# Refining a minibinder against ADP-ribosylation factor 1

The target is ADP-ribosylation factor 1 from Mesangiospermae: MGLTFTKLFSRLFAKKEMRILMVGLDAAGKTTILYKLKLGEIVTTIPTIGFNVETVEYKNISFTVWDVGGQDKIRPLWRHYFQNTQGLIFVVDSNDRERVVEARDELHRMLNEDELRDAVLLVFANKQDLPNAMNAAEITDKLGLHSLRQRHWYIQSTCATSGEGLYEGLDWLSNNIASKA

The starting binder is: QEYEENQEKYLALADDPDAYMEFNHLQNAYKRAVRAGDKAEALRYLRILRDRYPQFRPAFDRYIAELEAEQ

All structures and effects on binding are computed predictions, untested by experiment.

Round 1. The substitution p.Tyr20Phe, in binder helix 2, raises predicted affinity and sets a new baseline. Tyrosine rests against target Leu77, whereas phenylalanine also reaches target His80. This patch may prefer a ring without a polar hydroxyl, although new contacts elsewhere, including binder Ala59 with target Ile49, could contribute.

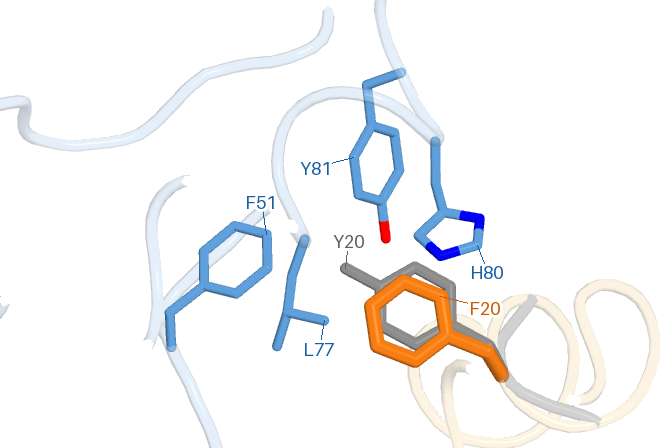
The substitution p.Tyr20Phe, with the old side chain (gray) overlaid on the new (orange) near target Leu77 and His80 (blue). In every panel, a dashed line is a polar contact in that particular model; the description keeps to bonds found in a majority of the models.

Round 2. With p.Gln7Met + p.Leu11Ile in helix 1, the design is predicted to bind better, and both are kept. Binder Gln7 only grazes the target, but methionine settles against target Gly50 and Ile74. Binder position 11 keeps target Lys73 and gives up Leu77. Methionine's flexible, nonpolar chain plausibly suits this surface, but neither substitution is tested alone.

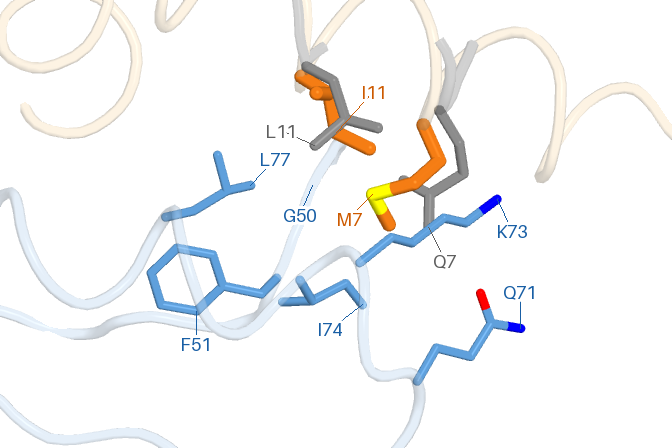
The pair p.Gln7Met + p.Leu11Ile near target Gly50, Lys73, Ile74 and Leu77.

Round 3. After p.Tyr10Phe in helix 1, predicted affinity falls, so tyrosine stays. Both rings lie against target Ile49, Gly50, Phe51 and Leu77, while target Ile49 trades a contact with binder Ala59 for one with binder Asn6. These contacts do not explain why the hydroxyl matters.

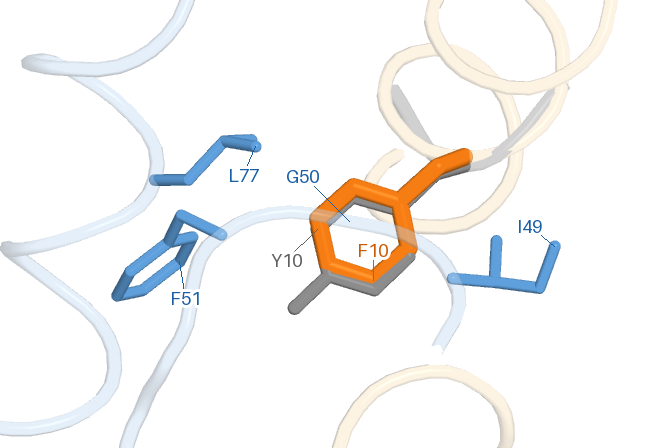
The substitution p.Tyr10Phe with target Ile49, Gly50, Phe51 and Leu77.

Round 4. A design carrying p.Arg35Val in helix 2 is predicted to bind better and becomes the baseline. Arginine contacts target Ile46 and forms a salt bridge with target Glu54, while valine merely brushes target Glu41, Val43 and Ile46. Binder Asn28, however, gains a hydrogen bond to the backbone of target Thr55. The shorter side chain may let the helix sit more favorably.

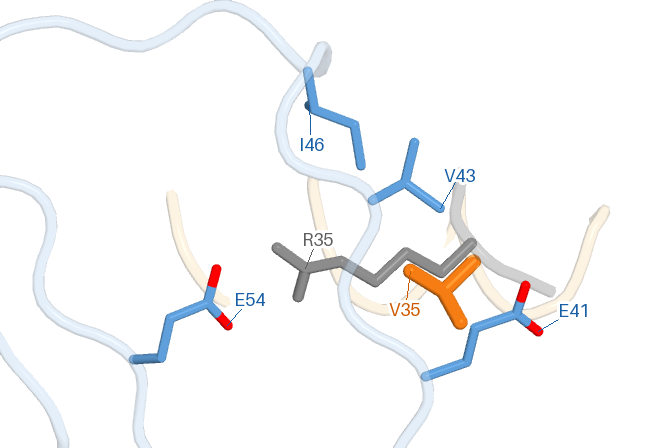
The substitution p.Arg35Val beside target Glu41, Val43, Ile46 and Glu54.

Round 5. Introducing p.Ile11Thr in helix 1 makes predicted affinity fall, and the baseline stands. Isoleucine now leans on target Lys73 and Ile74, whereas threonine only skims target Leu77. The hydrogen bond from binder Asn28 also disappears. Threonine is probably too small and polar to cover this patch.

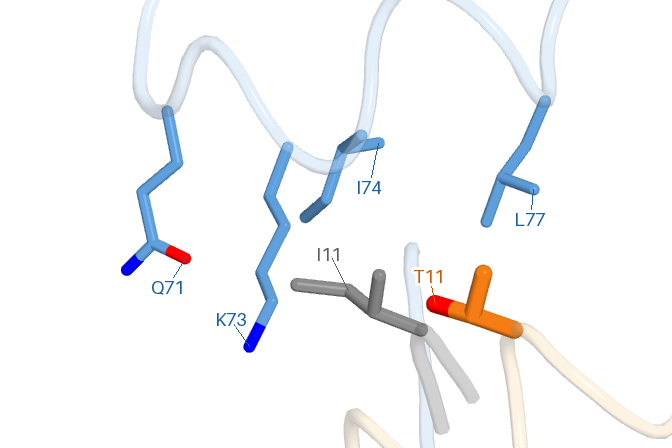
The substitution p.Ile11Thr near target Lys73, Ile74 and Leu77.

Round 6. The helix 2 variant p.Phe23Tyr is predicted to bind worse and is dropped. Packing against target Ile49 gives way to a hydrogen bond with its backbone. Binder Tyr10 also leaves that isoleucine, while bonding to the backbone of target Phe51. The new bonds apparently fail to repay the lost nonpolar contact, perhaps because polar groups must shed water to form them.

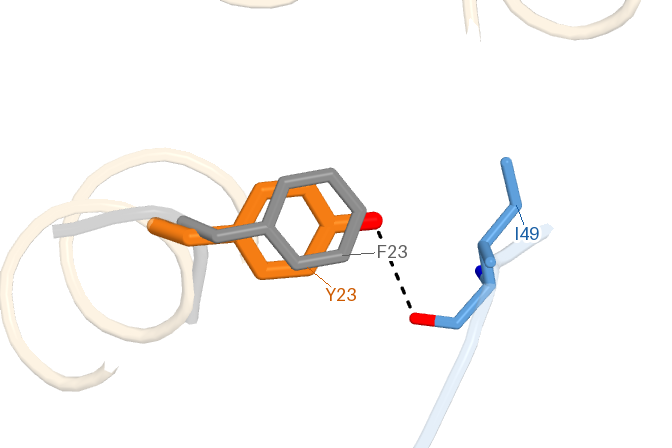
The substitution p.Phe23Tyr beside target Ile49.

Round 7. With p.Gln27Leu in helix 2, predicted affinity falls sharply, and glutamine is retained. Glutamine fits against target Thr48 and Ile49 and hydrogen-bonds to the latter's backbone. Leucine has no side-chain amide and keeps only the Thr48 contact. Other contacts shift in both directions, but the likely cost is the loss of a residue that packs and bonds at once.

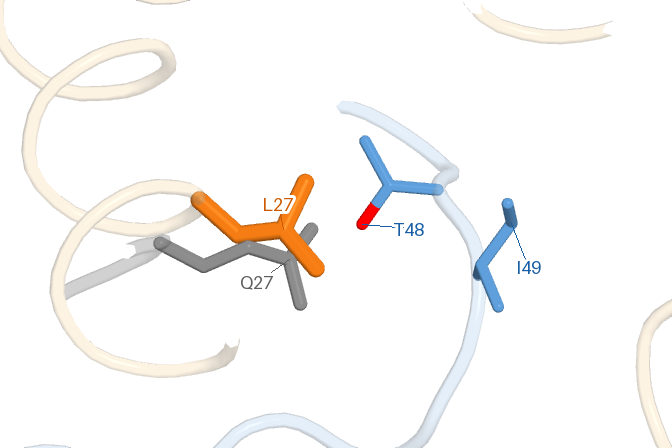
The substitution p.Gln27Leu with target Thr48 and Ile49.

Round 8. Combining p.Ala14Gly + p.Tyr63Phe makes predicted affinity rise, and both enter the baseline. In helix 1, alanine scarcely reaches the target, while glycine's backbone hydrogen-bonds to target His80. In helix 4, phenylalanine forfeits tyrosine's bond to the backbone of target Thr48 but extends the ring's contacts from target Pro47 and Thr48 to Ile49. A closer backbone approach, broader nonpolar packing or both could be responsible.

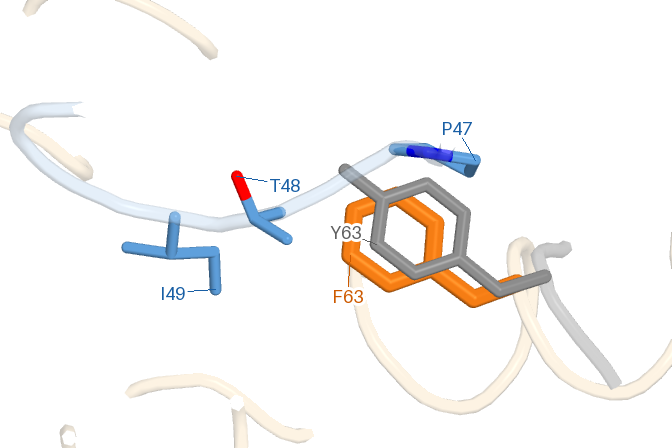
The substitution p.Tyr63Phe near target Pro47, Thr48 and Ile49.

Round 9. The substitution p.Glu70Ala, in the binder's C-terminal loop, leaves predicted affinity about the same and is not adopted. Neither side chain makes lasting contact with the target, which presumably makes the charge dispensable.

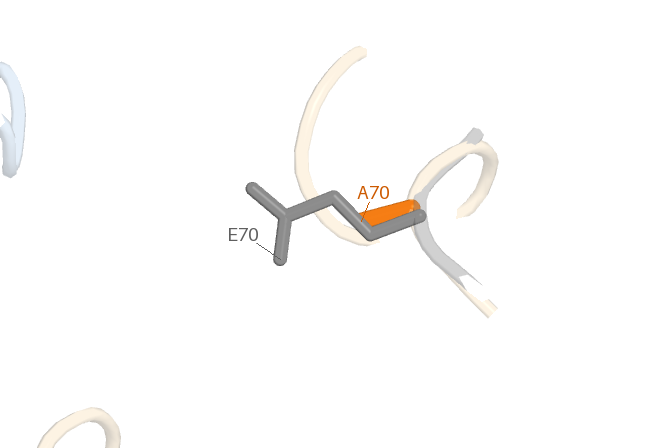
The substitution p.Glu70Ala, with no target residue close enough to draw.

Round 10. With p.Asp18Glu in helix 2, predicted affinity holds roughly level, so the baseline is unchanged. The side chain lengthens and keeps its negative charge, but neither version steadily engages the target.

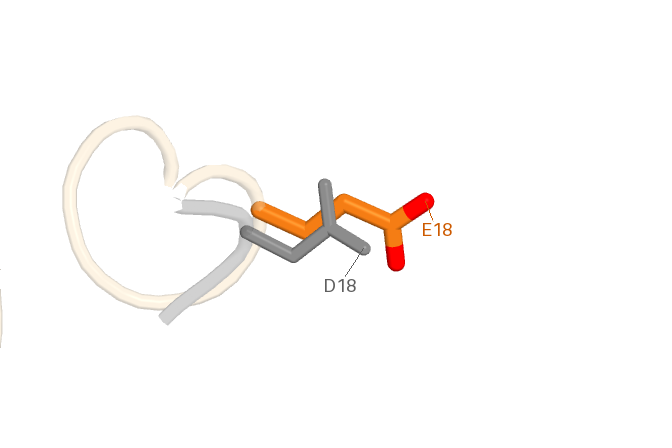
The substitution p.Asp18Glu, with no target residue in drawing range.

Round 11. The pair p.Asn6Arg + p.Tyr30Arg is predicted to bind worse and is set aside. In helix 1, Arg6 turns a glancing contact with target Ile49 into a firmer one. In helix 2, Arg30 preserves the hydrogen bond to the backbone of target Pro47 but loses the ring's contact with target Ile46. Binder Met7, Ile11 and Gln27 also shed contacts. Poorer packing may be the cause, though neither substitution can be singled out.

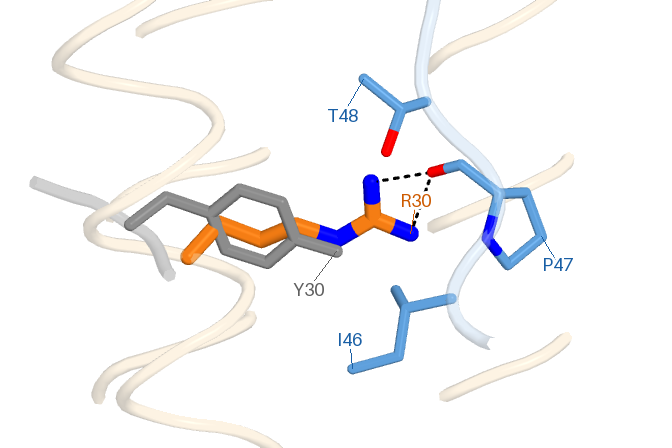
The substitution p.Tyr30Arg beside target Ile46, Pro47 and Thr48.

Round 12. After p.Ile11Trp + p.Phe63Asp, predicted affinity falls steeply, and neither is kept. Tryptophan exchanges target Ile74 for Leu77 and adds a hydrogen bond to the backbone of target Lys73. Aspartate bonds to target Thr48 but abandons the packing across target Pro47, Thr48 and Ile49. A charge on that largely nonpolar stretch is probably costly, although tryptophan's bulk may share the blame.

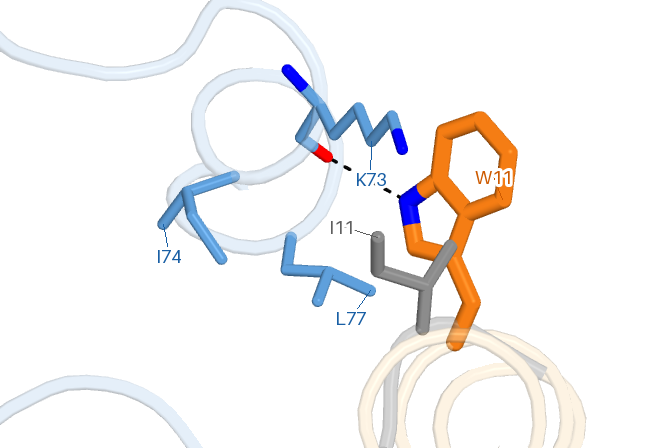
The substitution p.Ile11Trp with target Lys73, Ile74 and Leu77.

Round 13. Carrying p.Arg32Tyr + p.Phe60Ile, the design is predicted to bind worse, so the baseline stays. In helix 2, Arg32 forms a salt bridge with target Glu54 and bonds to the backbone of target Glu41. Tyrosine touches and hydrogen-bonds to Glu54 alone, without pairing charges. In helix 4, isoleucine hardly reaches target Ile49, on which phenylalanine rests. Either loss could account for the result.

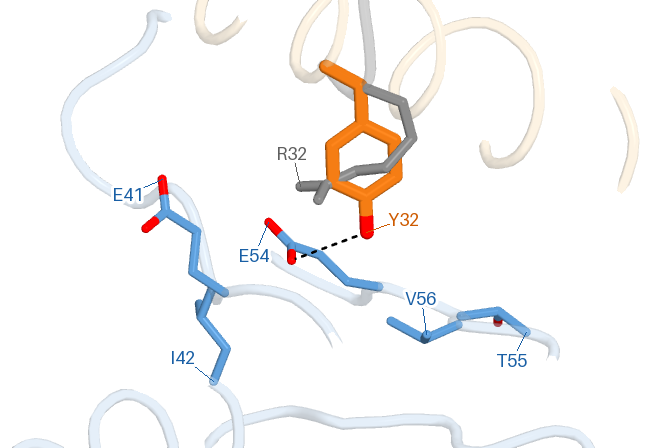
The substitution p.Arg32Tyr near target Glu41, Glu54 and Thr55.

Round 14. With p.Tyr10Leu in helix 1, predicted affinity falls, and tyrosine remains. Leucine holds target Gly50 and Leu77 but misses Ile49 and Phe51, while binder Met7 and Ile11 both lose target Ile74. Since phenylalanine also fares worse here, the position seems to favor the whole tyrosine side chain, hydroxyl included.

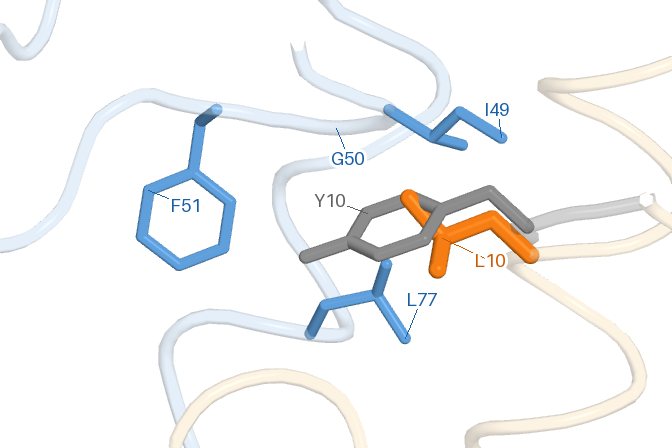
The substitution p.Tyr10Leu beside target Ile49, Gly50, Phe51 and Leu77.

Round 15. The helix 1 variant p.Glu8Arg is predicted to bind about as well as the baseline and is not carried forward. Neither residue has a stable target contact, which probably explains why even a charge reversal is tolerated.

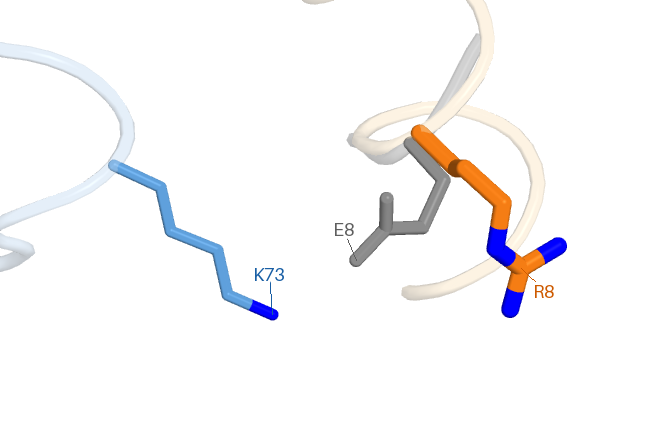
The substitution p.Glu8Arg with target Lys73.

Round 16. The combination p.Tyr10Leu + p.Ile11Glu is predicted to bind far worse and is discarded. Leucine again misses target Ile49 and Phe51, and glutamate leaves target Lys73 and Ile74 for a faint contact with Leu77. The drop exceeds that in round 14, suggesting that glutamate adds its own penalty. No salt bridge forms with target Lys73, which seems to serve here as a packing surface.

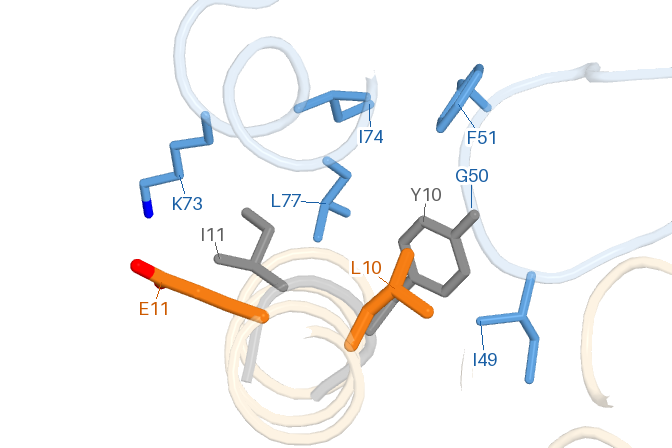
The pair p.Tyr10Leu + p.Ile11Glu near target Ile49, Phe51, Lys73 and Ile74.

Round 17. Introducing p.Phe63His in helix 4 makes predicted affinity fall a long way, and phenylalanine stays. Its contacts with target Pro47, Thr48 and Ile49 vanish, and histidine finds no steady partner. Together with the tyrosine and aspartate variants, this suggests that the site favors a nonpolar ring and that aromaticity alone is not enough.

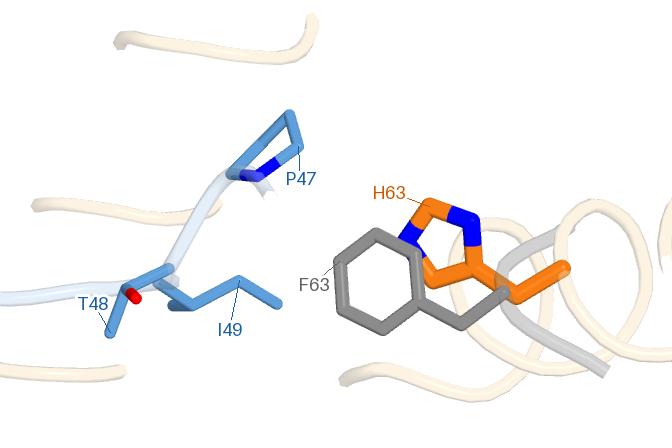
The substitution p.Phe63His beside target Pro47, Thr48 and Ile49.

The best design is the baseline from round 8, carrying p.Gln7Met + p.Leu11Ile + p.Ala14Gly + p.Tyr20Phe + p.Arg35Val + p.Tyr63Phe. It is predicted to bind far better than the starting binder, and its interface is modelled with confidence.

Its sequence is: QEYEENMEKYIALGDDPDAFMEFNHLQNAYKRAVVAGDKAEALRYLRILRDRYPQFRPAFDRFIAELEAEQ

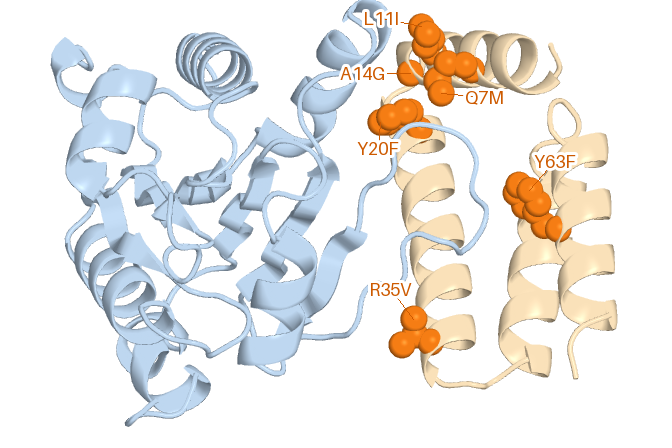
The final complex, with the target pale blue, the binder pale orange and side chains that differ from the start as orange spheres.

The predictions favor a binder that surrounds the target loop from Ile46 to Phe51, especially Ile49, with aromatic side chains. Binder positions 23 and 63 do best with phenylalanine and position 10 with tyrosine. Binder Tyr30 and Phe60 also line this loop, although their replacements are tested only in pairs. Among these rings, binder position 27 favors glutamine, whose amide bonds to the target backbone.

Along the target's helical stretch from Lys73 to His80, the predictions favor nonpolar packing from binder Ile11 and Phe20, with Met7 and Gly14 supported only by paired substitutions. Target Glu54 pairs with binder Lys31 and Arg32, while binder position 35 does better with valine than with a salt-bridging arginine. Binder positions 8, 18 and 70 tolerate the changes tried. The main things to avoid are polar or charged replacements at binder positions 11 and 63, removal of the amide at position 27, and hydrogen bonds gained at the expense of packing around target Ile49.